Client: What stands out at this site on the MPN domain-containing protein?

Consultant: A tryptophan on a helix, flanked by lysines, with a second tryptophan on a nearby strand. All structures and outcomes here are model predictions, and none is an experimental measurement.

Client: The target sequence is: MELKLLKVTEPSFRSKIDGPSSVMQMMEEEAKADRECFWVLHLNTAHKVIEKELVSMGIMDQSLIHPREVFRKAVMLGTSAIITVHNHPSGALEPSKEDWKTWTRLREAGSILGINVIDNIIITPEGHYWSEKYLIL

The starting nanobody is: QVQLQESGGGLVQPGGSLRLSCAASGDISSIIYMGWYRQSPGKQRELVATIRREGYTQHVYSVKGRFTISRENAKNAWYLQMNSLKPEDTGVYYCHAFLEDLDESWGQGTQVTVSS

Co-folded model of the target and the binder:
Amino acid sequence: MELKLLKVTEPSFRSKIDGPSSVMQMMEEEAKADRECFWVLHLNTAHKVIEKELVSMGIMDQSLIHPREVFRKAVMLGTSAIITVHNHPSGALEPSKEDWKTWTRLREAGSILGINVIDNIIITPEGHYWSEKYLIL
Amino acid sequence: QVQLQESGGGLVQPGGSLRLSCAASGDISSIIYMGWYRQSPGKQRELVATIRREGYTQHVYSVKGRFTISRENAKNAWYLQMNSLKPEDTGVYYCHAFLEDLDESWGQGTQVTVSS
């Protein structure tokens, strides 16, 4: 995966998200990254992706995945809701304890800010995913 | 705290079936998800299947179509139905609970042996 592609607004960014499998399909190339990366999908009220933001690349840094960093762009964009996505290069499917701590903190912050965290999703190089909520939208 | 007790392991021939049970007691409402893990000789413990509080299940590819995780709310019990068993399924199977306070609970394990 080329780093330049992570900032490109692609036509698929405007696709309606109907569940975690559509997120995995949209992010097949990102799932193959050779290091852990953390993304935020910014959604409008119709659950269409208006922006895919790369928040962290490389070894996951808790200071970079802090609520103030995750929600900074969401507040500026007027984002209705977000989905977080990160990859496990190893192919490990289940969330770590650190993943759960991060997800809990982000959901709490989103509740206060009125920007709903609809789901938190892990993606793997093999095309598998783990969804916190497993919601069909 | 949640306590877990597995049962249902044993010796079975290839192609056979077993059903593992996991009885849970304690603070059941705090469980975010339950899972079954296994540890084969000489290998690390690995995920087999999970079931979330909301009822969604996930199975690793090596067991998809052969194993099914399920729950029985009235008994606070979880099950792993294992069909078309293979020798590579041999190992100790553990019931696992992940809790809202980020704590975890593990059963003591039940041995499954698949050999002719």

How do they meet?

Consultant: Numbering runs sequentially along each chain, with no antibody scheme. The target's helical W100 touches binder I32, Y33 and F98, and its strand W130 touches binder Y33, T50 and R52. CDR3 lies against target K97 and K101, while CDR2 reaches the loop holding target Y134.

Client: The first round makes R52G and Q58N, both in CDR2. What happens?

Consultant: The pair scores above the start and becomes the parent, the design that further substitutions build on. Glycine gives up arginine's contact with target W130 and its hydrogen bond to the S131 backbone. Binder N58 takes over both, dropping glutamine's bond to the target Y129 backbone, and binder T50 gains a hydrogen bond to W130. Neither substitution can be credited alone.

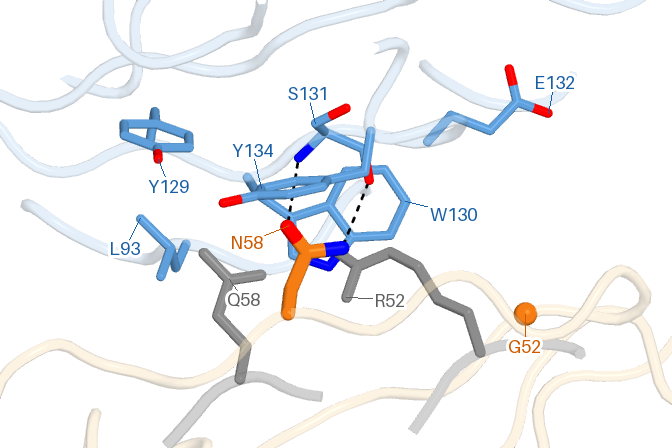
R52G and Q58N near target Y129, W130 and S131, with old side chains gray, new ones orange and target residues blue. Throughout, dashed lines are the polar contacts of just the one model drawn; the text counts only contacts that most of the models share.

Client: What about T50V, also in CDR2?

Consultant: It scores far below the parent, and no reliable binding arrangement emerges. Valine is about threonine's size but lacks the hydroxyl, so losing the hydrogen bond to target W130 is the likely cause. T50 stays.

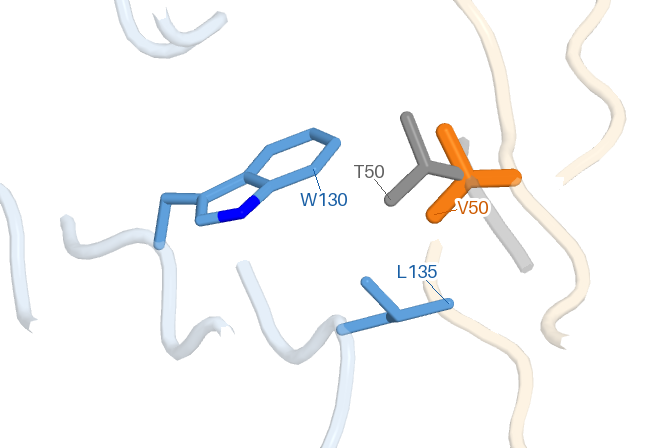
T50V beside target W130 and L135.

Client: And E54R in CDR2, with F98M and L102E in CDR3?

Consultant: That is a much poorer predicted binder, with no dependable placement. In the parent, E54 forms a salt bridge with target K133, F98 lies against target K97 and W100, and L102 meets K101. Arginine could repel K133, and glutamate replaces a greasy contact with a charge, but the effects cannot be separated.

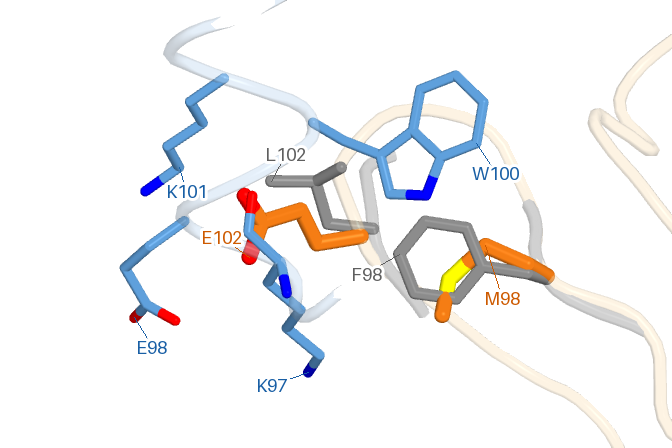
F98M and L102E, laid onto the parent's pose, near target K97, W100 and K101.

Client: What does G52M do in CDR2?

Consultant: It scores above the parent and is kept. Glycine made no lasting contact, whereas methionine reaches target W100, W130 and E132. Its flexible, nonpolar side chain probably fills space between the two tryptophans.

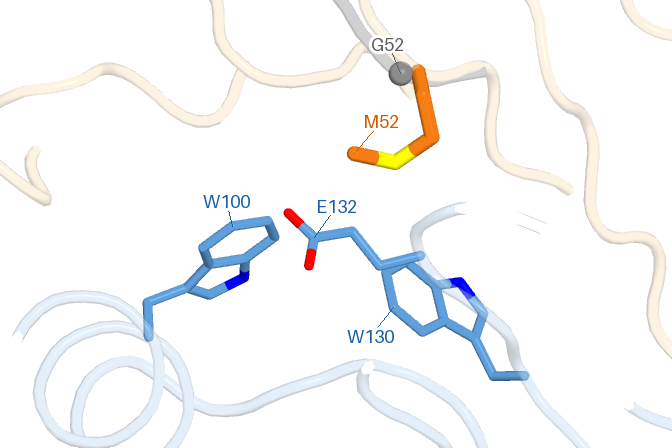
G52M with target W100, W130 and E132.

Client: Suppose we combine Y33Q, Y56R and F98L, one in each CDR?

Consultant: The result falls far below the parent and cannot be placed reliably. Three aromatic rings go at once: Y33 from target P95 and W100, Y56 from K133 and Y134, and F98 from K97 and W100. Lost ring surface may matter, as may an arginine beside the target's lysine.

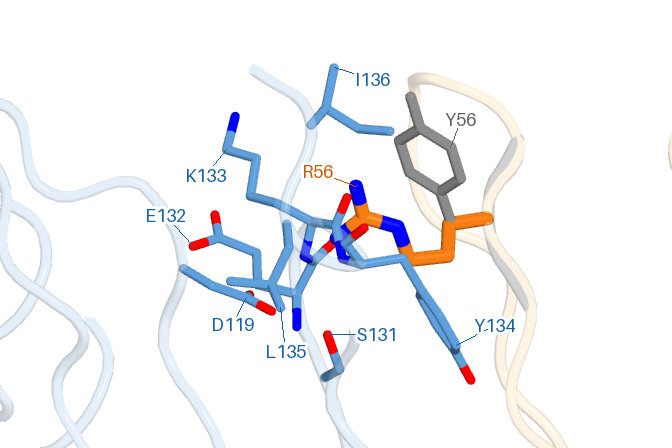
Y56R, laid onto the parent's pose, near target E132, K133 and Y134.

Client: How does a round with N58Q in CDR2 and F98I and E104D in CDR3 fare?

Consultant: It gives a better predicted binder, and all three carry forward. Q58 retains asparagine's contact with target W130 and its bond to the S131 backbone, though not its bond to Y134. I98 keeps target W100 but leaves K97, with which binder D104 preserves the salt bridge. Binder Y33 and T50 also settle against W130, so the gain may come from a closer overall fit.

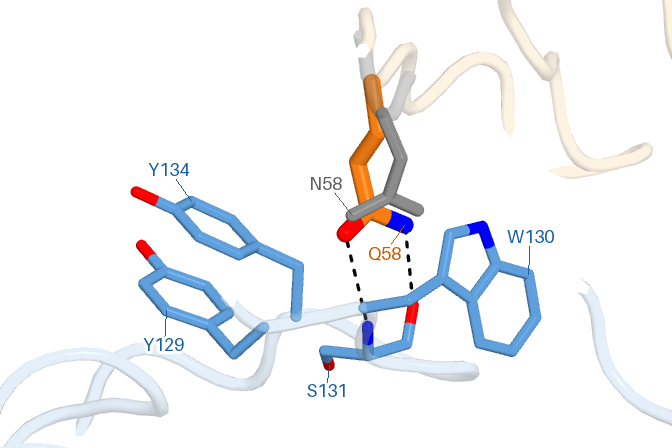
N58Q beside target W130, S131 and Y134.

Client: What of M34V in CDR1, Y56H in CDR2 and L99F in CDR3?

Consultant: Together they score above the parent and replace it. Tyrosine at 56 touched only target Y134; histidine also meets K133 and hydrogen-bonds to the E132 backbone. A smaller ring bearing polar nitrogens plausibly suits this loop. Binder positions 34 and 99 make no steady contact before or after, though they could contribute indirectly.

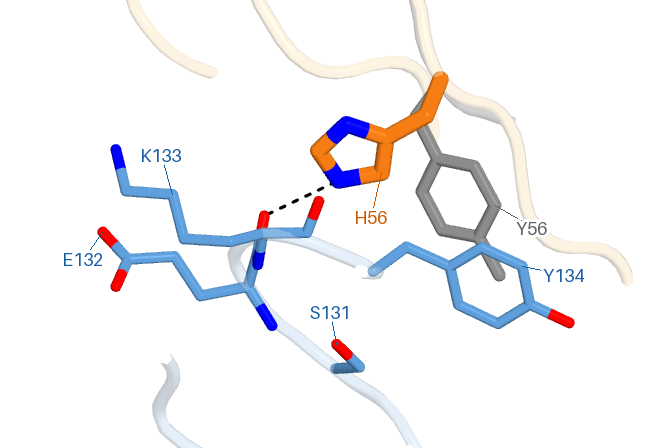
Y56H near target E132, K133 and Y134.

Client: And if H56Y and I98F restore those two starting residues?

Consultant: The design scores far below the parent. Y56 holds on to target K133 but loses Y134 and the bond to the E132 backbone, and binder Q58 also loses Y134. F98 adds target K97 to its W100 contact. A looser hold on the loop may be responsible, but neither substitution is isolated.

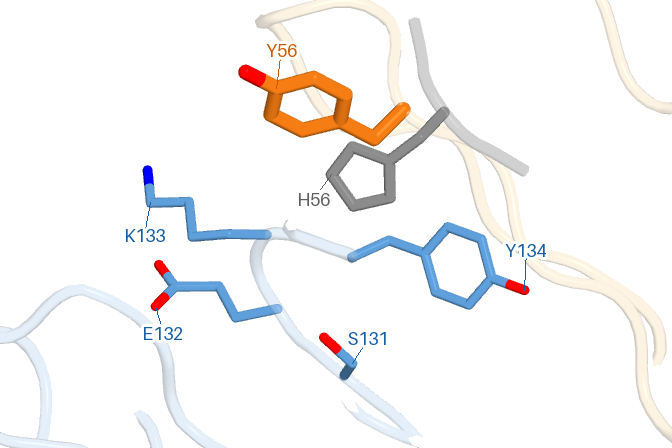
H56Y beside target E132, K133 and Y134.

Client: What if I32K in CDR1 joins H56Y and I98F?

Consultant: This too is a much poorer predicted binder than the parent. Yet Y56 now bonds to the backbone of target E132 and K133 and touches Y134, while K32 and F98 both still meet target W100. Binder Y33 does lose W130, but the contacts explain little of the drop, and they weaken the idea that the loop alone accounts for the previous round.

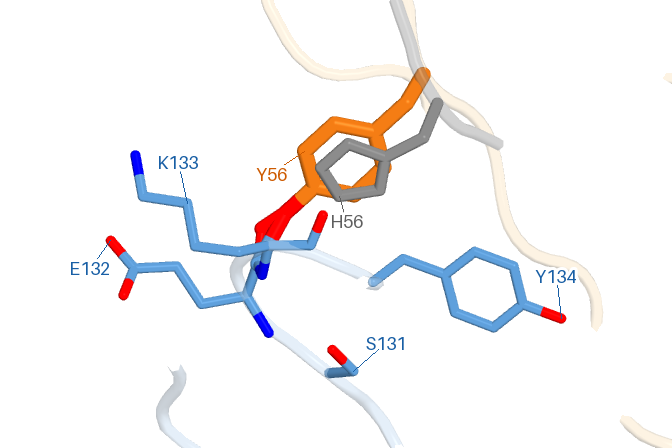
H56Y with target S131, E132, K133 and Y134.

Client: How about I98L, L102G and D104R, all in CDR3?

Consultant: They put the design far below the parent, without a trustworthy model of the complex. I98 lay against target W100, L102 covered W100 and K101, and D104 only grazed K97. Glycine removes a nonpolar side chain and arginine brings positive charge toward the target's lysines; either could hurt, as could leucine's different branching.

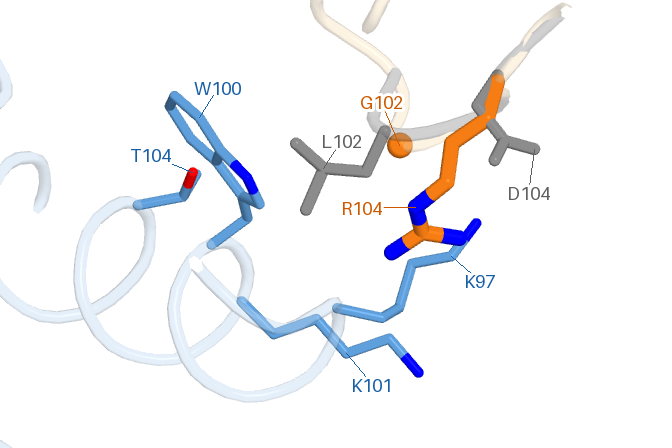
L102G and D104R, laid onto the parent's pose, near target K97, W100 and K101.

Client: What does Q58M do by itself in CDR2?

Consultant: It makes a far poorer predicted binder. Methionine still touches target W130 and Y134 and adds Y129, but cannot reproduce glutamine's hydrogen bond to the S131 backbone. Binder H56 picks up a bond there, apparently without compensating. This suggests that position 58 needs its amide.

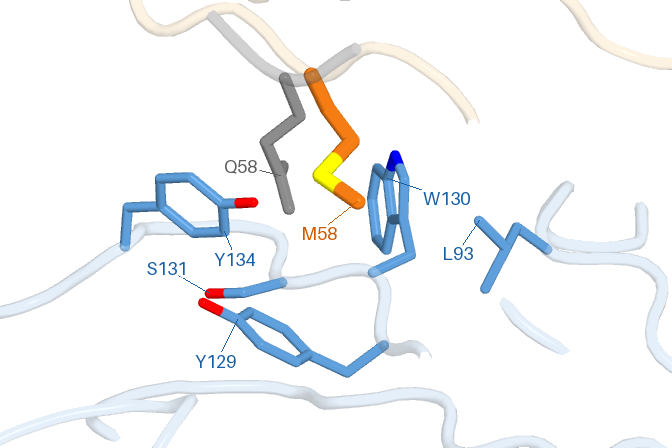
Q58M near target Y129, W130, S131 and Y134.

Client: And Y33R in CDR1?

Consultant: It scores far below the parent, leaving the binder's position uncertain. Tyrosine touched both target W100 and W130. Arginine can stack against tryptophan, but a flexible, charged chain probably cannot replace one rigid ring serving both.

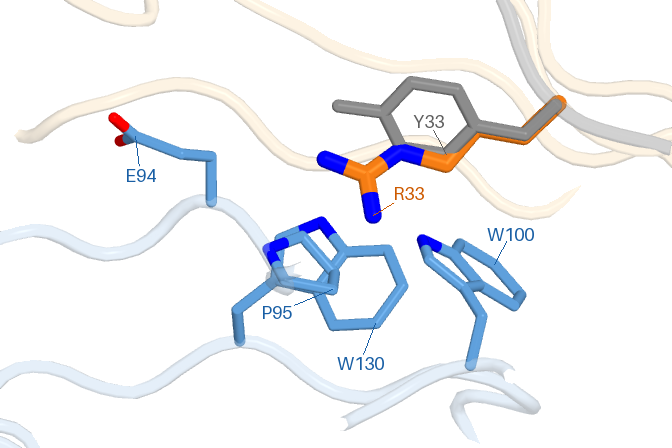
Y33R, laid onto the parent's pose, near target P95, W100 and W130.

Client: What about L102D in CDR3?

Consultant: A much poorer predicted binder results, with no convincing placement. Leucine rested against target W100 and K101, with a backbone hydrogen bond to K97. Although aspartate complements the lysines' charge, this spot seems to need nonpolar surface, which fits the rounds containing glutamate and glycine here.

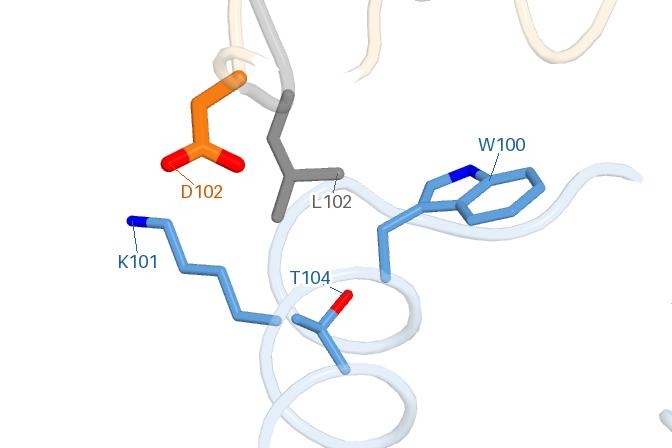
L102D, laid onto the parent's pose, near target W100, K101 and T104.

Client: How do E54S and Q58G in CDR2 do with I98W in CDR3?

Consultant: Far below the parent is where they score, and no firm arrangement emerges. Serine cannot form the salt bridge to target K133, glycine lacks the amide that bonded to S131, and tryptophan may crowd target W100. Their separate costs are unknown.

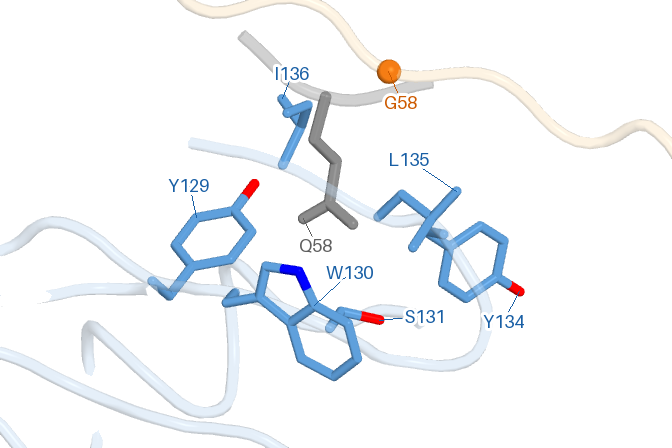
Q58G beside target W130, S131 and Y134.

Client: And Q58L alone?

Consultant: It scores far below the parent and cannot be positioned with confidence. Glutamine touched target W130 and Y134 while bonding to the S131 backbone. Leucine, like methionine, offers only nonpolar contact, which strengthens the case for an amide.

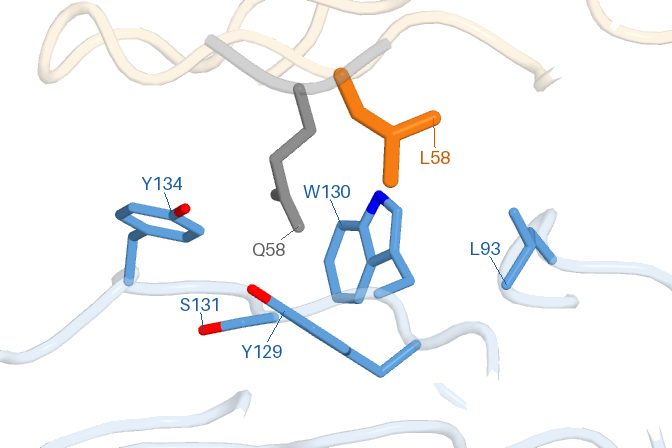
Q58L near target Y129, W130 and S131.

Client: What happens with Y33W?

Consultant: The variant is a far poorer predicted binder. Tryptophan keeps target W100 but loses W130, and the binder's framework L47 loses target L93. The larger ring may shift the binder, so being aromatic seems insufficient here.

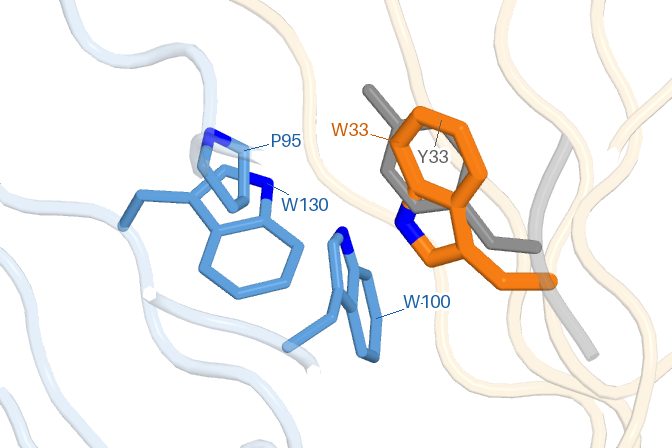
Y33W with target P95, W100 and W130.

Client: And S30T in CDR1 with M52L in CDR2?

Consultant: That pair scores far below the parent. Binder position 30 has no lasting contact either way. Methionine touched target W100 and W130, whereas leucine meets only E132, and binder H56 loses its bond to that residue's backbone. Leucine's shorter, branched shape is the likelier cause, though it is not tested alone.

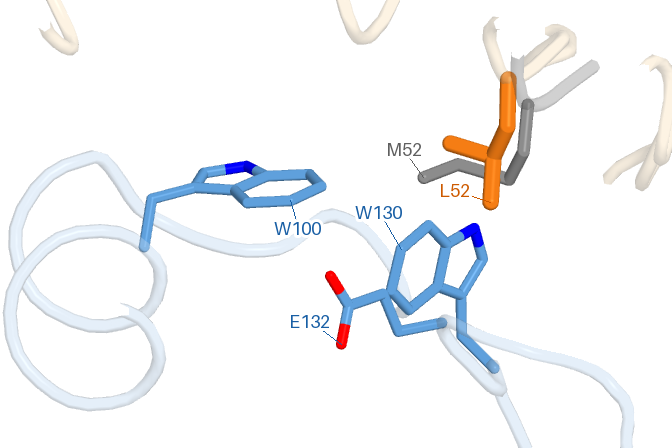
M52L near target W100, W130 and E132.

Client: Which design is best overall?

Consultant: The one from the round with M34V, Y56H and L99F. It also differs from the start by R52M, F98I and E104D, and is a far better predicted binder, with a confidently modelled interface.

Its sequence is: QVQLQESGGGLVQPGGSLRLSCAASGDISSIIYVGWYRQSPGKQRELVATIMREGHTQHVYSVKGRFTISRENAKNAWYLQMNSLKPEDTGVYYCHAIFEDLDDSWGQGTQVTVSS

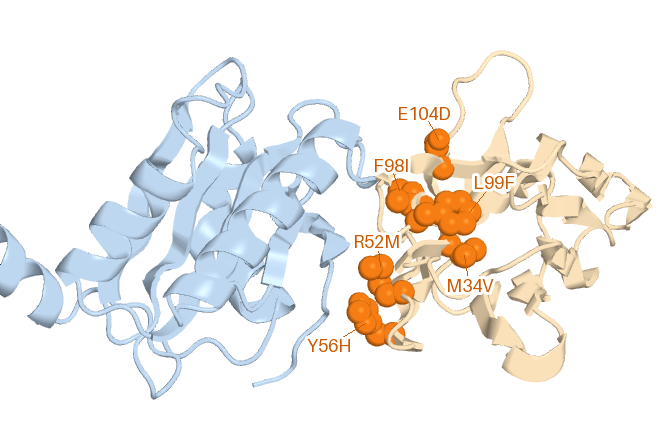
The final complex, with the target pale blue, the binder pale orange and side chains that differ from the start as orange spheres.

Client: So what does this target want from a binder?

Consultant: The predictions favor covering both target tryptophans, W100 and W130, with binder Y33 and M52, while binder I32, I98 and L102 add nonpolar contact around W100. Along the strand they favor precise polar groups: a hydroxyl at binder 50 for W130 and an amide at 58 for the S131 backbone. At the target loop, they favor binder H56 by E132 and Y134 and an acidic residue at 54 facing K133, although the evidence for those two, and for I32 and I98, comes only from combined substitutions.

They disfavor nonpolar replacements at binder 50 or 58, arginine or tryptophan at 33, aspartate at 102 and, less certainly, leucine at 52 or added positive charge near the target's lysines.